User: The target is a glutathione S-transferase from Nocardioidaceae, possibly just one domain: MGEDQRVRIFHIATLADWTDAQASGAYTTSTRGVTLEEEGYLHASRADQWEGVRAAFYADVTEPLVLLEIETDLLDVPVVEERPAPDVTETFPHVYGALDPAAVVTVTPL

The starting binder is a nanobody: EVQLVESGGGLVQPGGSLRLSCAASGGDFSKAIIGWFRQAPGKEREFVAAIIVKTGKTAYADSVKGRFTISADNSKNTAYLQMNSLKPEDTAVYYCAKQGFNQQWDWGQGTLVTVSS

The predicted pose of the binder on its target:
Amino acid sequence: MGEDQRVRIFHIATLADWTDAQASGAYTTSTRGVTLEEEGYLHASRADQWEGVRAAFYADVTEPLVLLEIETDLLDVPVVEERPAPDVTETFPHVYGALDPAAVVTVTPL
Amino acid sequence: EVQLVESGGGLVQPGGSLRLSCAASGGDFSKAIIGWFRQAPGKEREFVAAIIVKTGKTAYADSVKGRFTISADNSKNTAYLQMNSLKPEDTAVYYCAKQGFNQQWDWGQGTLVTVSS
């Protein structure tokens, strides 16, 4: 078997936003309180990045959080690995559109 | 096969209270996320409340915070929505839904709540 072409990316969501997406059919929160419309994409992480994102941006969040594991082959929008800002050398996956909840294959309470 | 049955709906005056129940069968209730949703006539279904059964952590829509309380009784495989200080705007069909270990959401049939003088 050659290299697995499936790519998993991760997103930290509040329980409220994740559950709301089940009613609406689309998840549109880019990061803590910032919408897809405001940011232009959803922030996501590789497996080795999401714990750092939690520590940096979610440490003071008291709302329940879940970790969404996303199968990129199930997405209907582009995922682009790019720098989140010009002065940041580390790249992150950015999801250019609403996240279809069906693309989430694992949900882990944090 | 997962089945969810809502009950407890009815007609109530503004300021009144109702308790909705969501009895689940099939799957592992203790590992579930349970949500309550509602759909008013002519509107899209909207999120009301959710609970992570394992930890007891809860979330609410802003429109119901302080008035509604979601809970779960693992021994009865049942989730509840206590609705206090009801308003006409709360009139809707209320649905429970369960996300199990397979990440699929299963939905109940709904129970009608009418808040009217």

Where does it sit?

Model: It covers the target's helix from Leu15 to Ala23, a strand including Val105 to Pro109, and loop residue Pro64. Numbering is sequential along each chain, not an antibody scheme. All structures and outcomes here are model predictions, untested by experiment.

User: What does Q103I do? In CDR3, Gln103 lies against the target's Val105, Thr106 and Val107, hydrogen-bonding to Val107's backbone.

Model: The swap is predicted to be severely damaging, leaving no reliable pose. Isoleucine cannot make that side-chain hydrogen bond, which may anchor this arrangement.

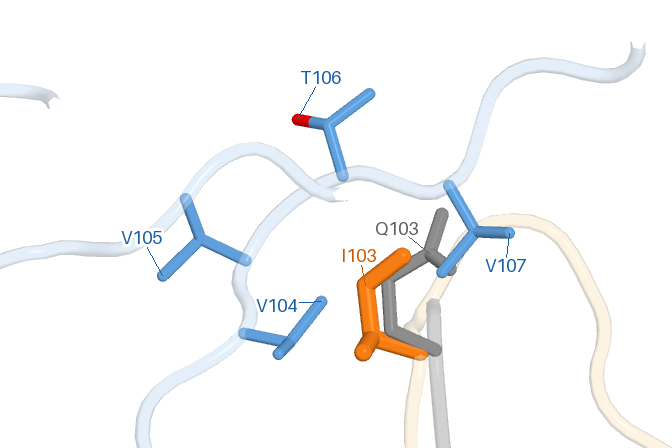
Q103I beside target Val104 to Val107, with the old side chain gray, the new orange and target residues blue. In every panel, a dashed line is a polar contact in that particular model; the text goes by what most predictions agree on, which may be fewer bonds.

User: What about K57D with F101T? Lys57 in CDR2 touches the target's Pro64; Phe101 in CDR3 has no lasting contact.

Model: The pair is predicted to be advantageous and becomes the current lead. Asp57 still meets Pro64 and Thr101 stays free, so the contacts explain little, and neither swap can be credited alone.

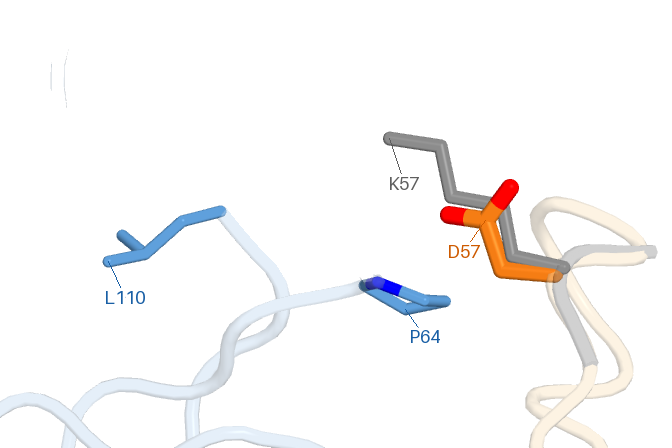
K57D near target Pro64 and Leu110.

User: And I33T with I51T? Ile33 in CDR1 rests on the target's Leu15, which Ile51 in CDR2 only grazes.

Model: This design is predicted to be damaging relative to the current lead. Thr33 scarcely reaches Leu15, and Thr51 loses touch. Smaller, more polar side chains probably cover that leucine less well.

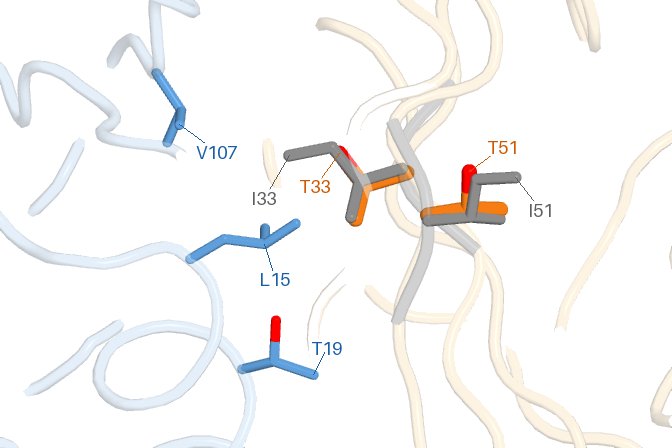
I33T and I51T with target Leu15, Thr19 and Val107.

User: How about I33R with D57E, where the old residues contact the target's Leu15 and Pro64 respectively?

Model: Predicted to be heavily damaging, this pair yields no credible pose. A long, charged arginine plausibly suits the hydrophobic patch poorly, though the swaps are not separated.

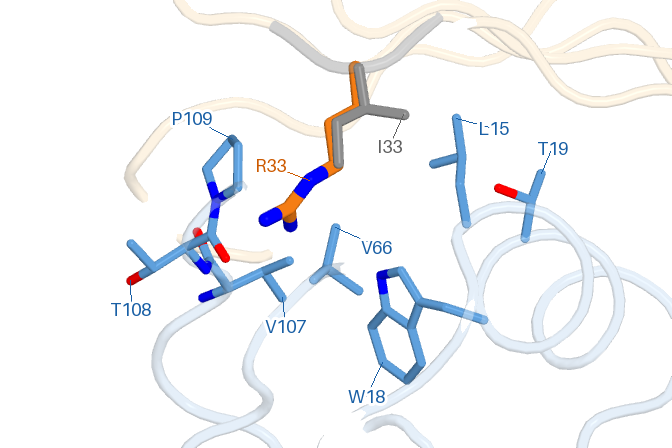
I33R near target Leu15, Trp18, Val107 and Pro109.

User: What of I52R, A59F and Q103K? In CDR2, Ile52 touches the target's Leu15 and Pro109, and Ala59 its Leu15 and Ala16. Gln103 holds the strand.

Model: The trio is predicted to be very damaging, and the nanobody docks elsewhere. Arg52 forms a salt bridge with target Asp76, Phe59 meets Val77, Pro78 and Tyr96, and Lys103 bonds to the backbone of Leu75 and Val77. Added bulk and charge may be incompatible with the original site.

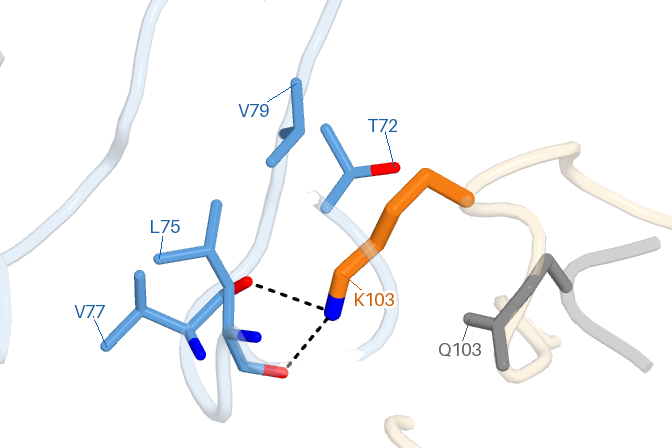
Q103K with target Thr72, Leu75, Val77 and Val79.

User: And A50W, Q103H and W105L? Ala50 in CDR2 sits on the target's Leu15 and Thr19, Gln103 bonds to its strand, and Trp105 in CDR3 hydrogen-bonds to its Gln22.

Model: Together they are predicted to be strongly damaging, with no dependable pose. Tryptophan may not fit the alanine's space, but two hydrogen-bonding residues change as well.

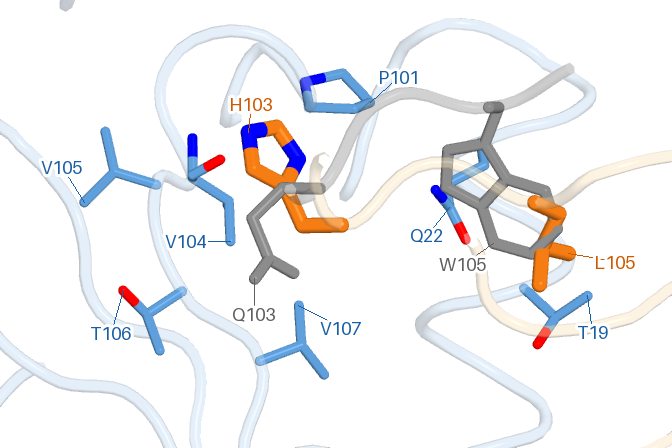
Q103H and W105L near target Gln22 and Val104 to Val107.

User: What about I52M with D57E? Ile52 spans the target's Leu15 and Pro109, while Asp57 meets Pro64.

Model: These are predicted to be damaging. Both positions keep their partners and Met52 also reaches Pro64, so lost contact is not the explanation. Longer, more flexible side chains may cost more to hold still.

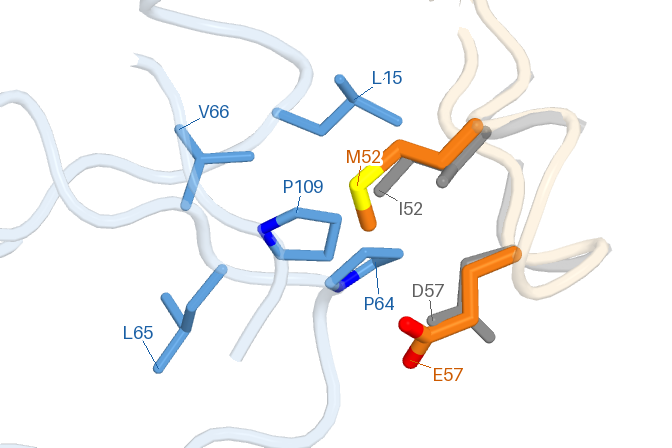
I52M and D57E near target Leu15, Pro64 and Pro109.

User: And W105R alone? Trp105 lies against the target's Gln22 and hydrogen-bonds to it.

Model: It is predicted to be advantageous, giving a new current lead with a shifted pose. Arg105 touches Gln22 without the bond. The binder's Gln99 gains a hydrogen bond to target Thr19, and Thr101 reaches target Val105. Meanwhile Ile33 leaves Leu15, and Gln103 releases the strand. The benefit probably comes from this reseating.

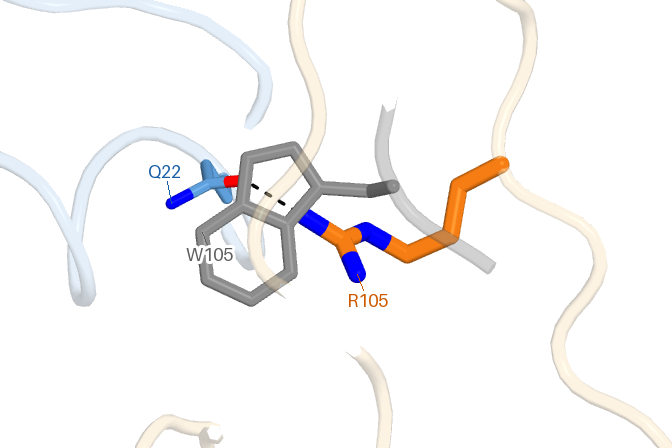
W105R beside target Gln22.

User: What about G100D, N102S and Q104P, all in CDR3? Gly100's backbone bonds to the target's Gln22. Asn102 pairs backbones with its Val104 and touches its Val105. Gln104 is free.

Model: The set is predicted to be tolerated, and the current lead stays. Ser102 keeps the backbone pairing and adds a bond, Asp100 grazes target Val107, and Pro104 is free. Gln99 gains a backbone bond to target Trp18 while Thr101 leaves the strand, so gains and losses may cancel.

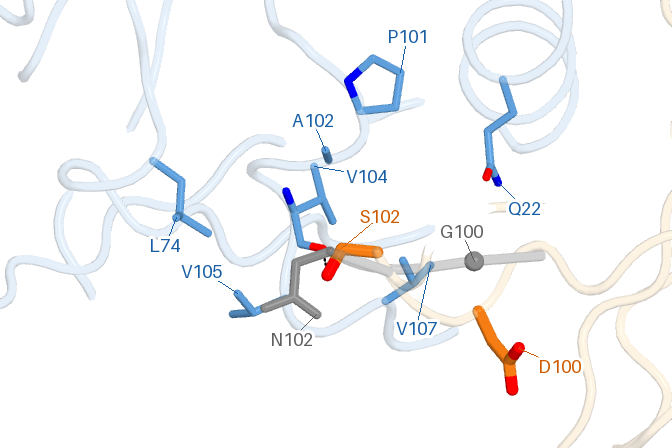
N102S and G100D near target Gln22, Val104 and Val107.

User: And I33L? Ile33 now rests on the target's Pro109.

Model: Though chemically modest, it is predicted to be severely damaging. Leu33 touches target Leu15 instead, and the bonds from Gln99 to target Thr19 and Asn102 to target Val104 disappear. Side-chain shape seems to matter here, beyond hydrophobicity.

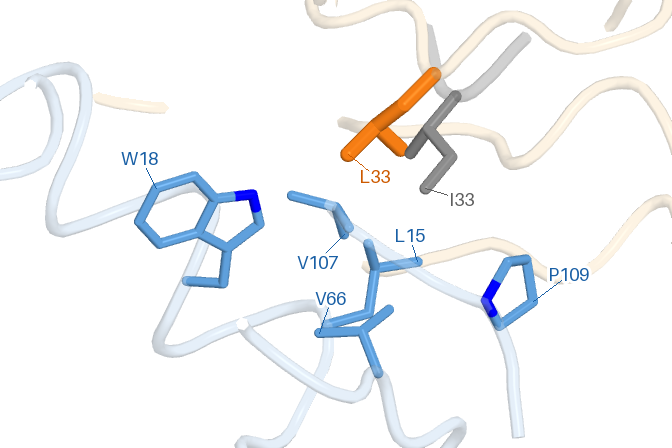
I33L among target Leu15, Trp18, Val107 and Pro109.

User: How does T101V fare? Thr101 contacts the target's Val105 and Thr106.

Model: It is predicted to be tolerated, without displacing the current lead. The similarly shaped valine keeps the Val105 contact, suggesting the threonine hydroxyl contributes little.

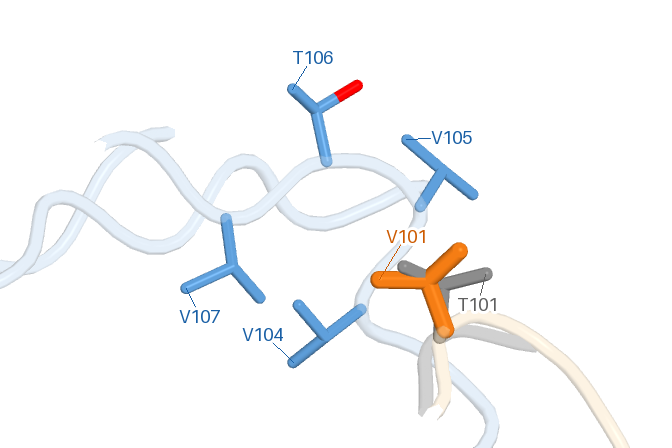
T101V beside target Val104 to Val107.

User: What about Q103I in this background, where Gln103 has no stable target contact?

Model: This time it is predicted to be tolerated, though it is not kept. Ile103 meets target Gln22 and Gln104 bonds to that residue's backbone, while Asn102 loses its pairing with target Val104. The glutamine probably became replaceable once the shifted pose released it from the strand.

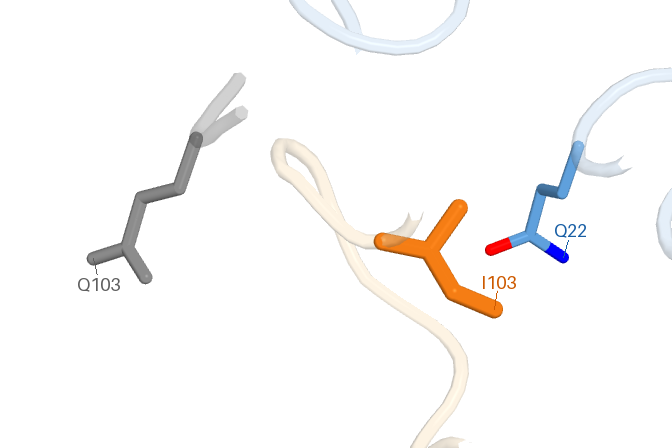
Q103I beside target Gln22.

User: And I33Y, replacing the isoleucine on the target's Pro109?

Model: Tyrosine is predicted to be highly damaging, and no convincing pose emerges. Its ring may be too large, consistent with a position sensitive to shape.

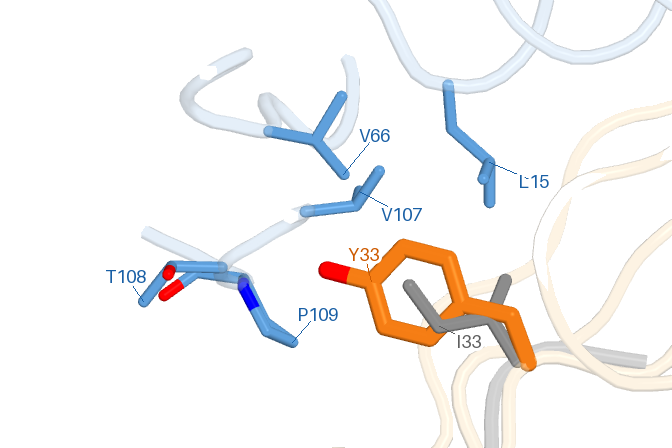
I33Y near target Leu15, Val66, Val107 and Pro109.

User: What of A50S, I52F and N102L? Ala50 and Ile52 flank the target's Leu15, and Asn102 pairs with its Val104.

Model: The design is predicted to be very damaging and lacks a trustworthy pose. Extra polarity and bulk around Leu15 could be responsible, but no single swap is isolated.

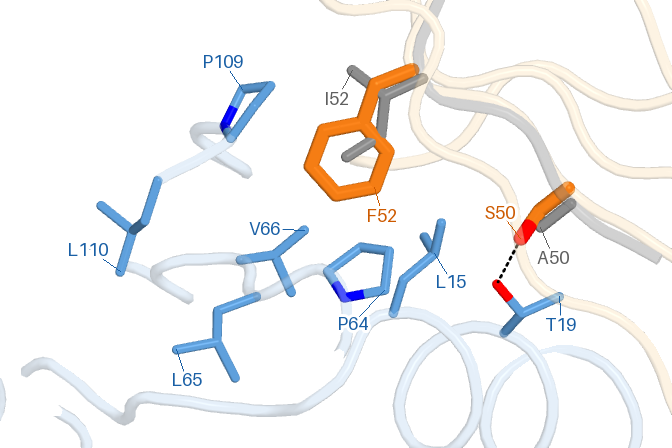
I52F and A50S near target Leu15, Thr19 and Pro109.

User: And I51K? Ile51 has no persistent contact with the target.

Model: This swap is predicted to be tolerated, leaving the current lead in place. Lys51 makes no contact either, so the position probably contributes little. That hints that I33T drove the earlier loss with I51T.

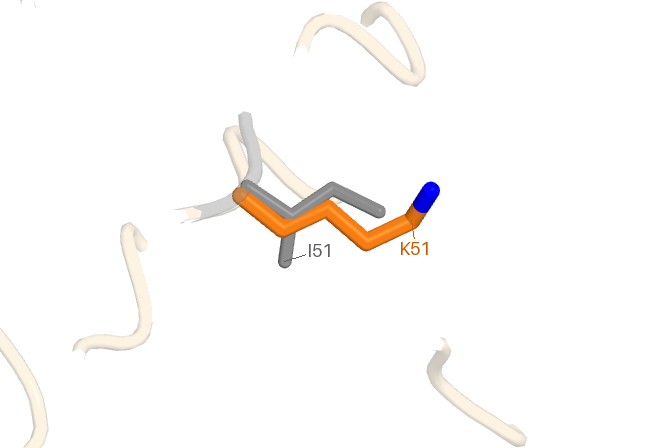
I51K, with no target residue close enough to draw.

User: What about D57A, T58A and G100D? Asp57 touches the target's Pro64, Thr58 brushes its Leu15 and Pro64, and Gly100 bonds to its Gln22.

Model: The combination is predicted to be damaging. Both alanines stay near Pro64, but Asp100 finds no partner, Gln99 loses target Thr19, and Thr101 loses target Val105. A looser CDR3 may account for the decline.

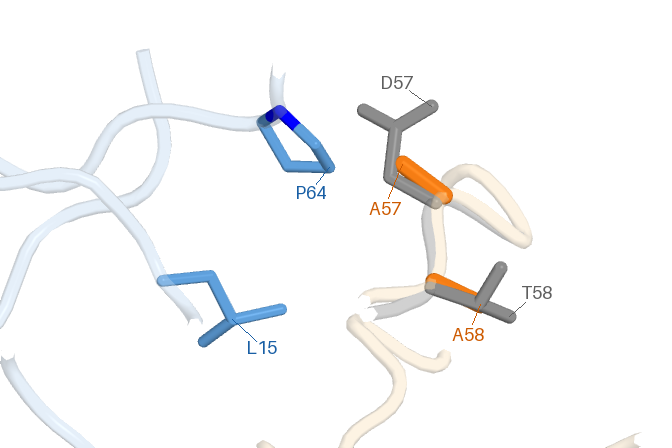
D57A and T58A near target Leu15 and Pro64.

User: And G100D, N102S and Q103I? Gly100 bonds to the target's Gln22, Asn102 pairs with its Val104, and Gln103 is free.

Model: Together they are predicted to be advantageous and become the current lead. Asp100 pairs backbones with target Val107, Ile103 rests on Gln22, and Gln99 gains a backbone bond to Trp18. Ser102 only skims target Val104, and Thr101 loses its hold on the strand. None of these swaps helped in earlier designs, so the gain likely depends on their reshaping CDR3 together.

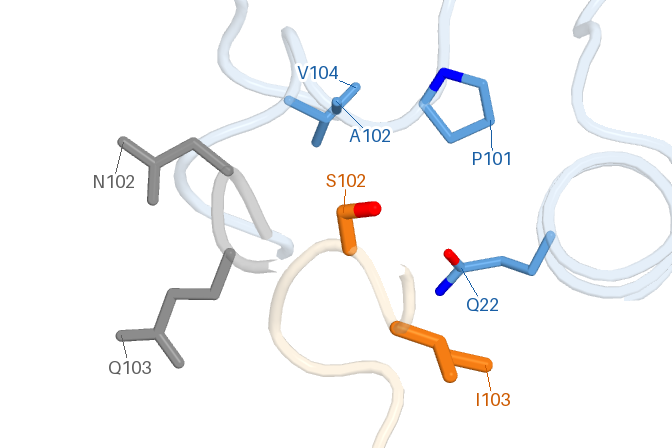
N102S and Q103I near target Gln22, Ala102 and Val104.

User: What does I103T do? Ile103 lies on the target's Gln22.

Model: It is predicted to be severely damaging. Thr103 turns to target Val105. Ile33 loses target Pro109, framework Phe37 loses Gln22, and Gln99 bonds to Trp18 through its side chain instead of its backbone. In this loop arrangement, isoleucine seems to steady the wider interface.

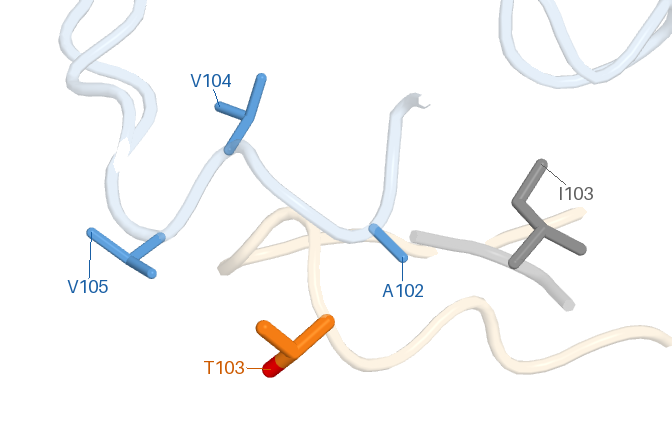
I103T near target Ala102, Val104 and Val105.

User: And A59W with T101W? Ala59 sits on the target's Leu15 and Ala16, while Thr101 just brushes its Val105.

Model: The pair is predicted to be heavily damaging, with no reliable pose. Crowding against the helix is plausible, since the design containing A59F also lost the site, though neither swap is examined alone.

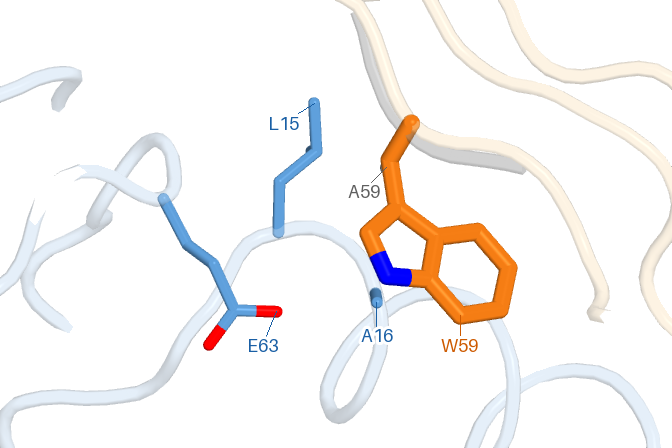
A59W near target Leu15, Ala16 and Glu63.

User: Which design is best overall?

Model: The one carrying K57D, G100D, F101T, N102S, Q103I and W105R. It is predicted to be far better than the start, with a confidently modelled interface: EVQLVESGGGLVQPGGSLRLSCAASGGDFSKAIIGWFRQAPGKEREFVAAIIVKTGDTAYADSVKGRFTISADNSKNTAYLQMNSLKPEDTAVYYCAKQDTSIQRDWGQGTLVTVSS

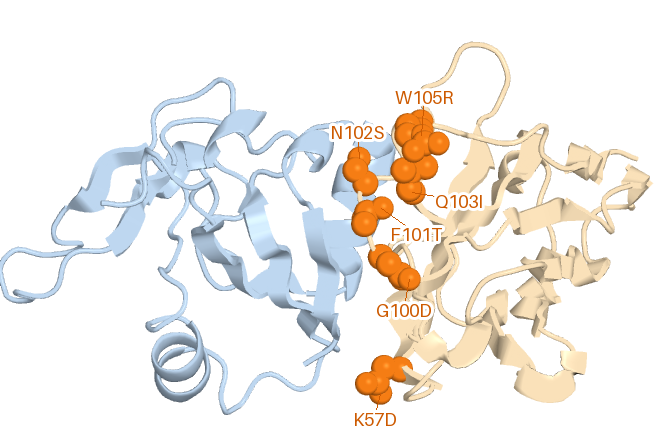
The final complex, with the target pale blue, the binder pale orange and side chains that differ from the start as orange spheres.

User: So what does this target want from a binder?

Model: The predictions favor closely fitted hydrophobic cover. The binder's small Ala50 and Ala59 and branched Ile52 surround target Leu15, while Ile33 meets target Val107 and Pro109. Framework Phe37 and Phe47, never varied, lie along the helix, and Asp57 touches target Pro64.

In CDR3, they favor Gln99 bonding to target Trp18 and Thr19, Asp100 pairing backbones with target Val107, and Ile103 against target Gln22. That arrangement follows arginine replacing tryptophan at binder position 105, and the preference at 103 depends on the pose. Binder positions 51 and 101 allow some variation.

They argue against replacing the binder's Ile33, even with leucine, and against threonine at 103 in the final loop. Bulkier residues at 50, 52 and 59 also look unfavorable, although that evidence comes only from combined swaps.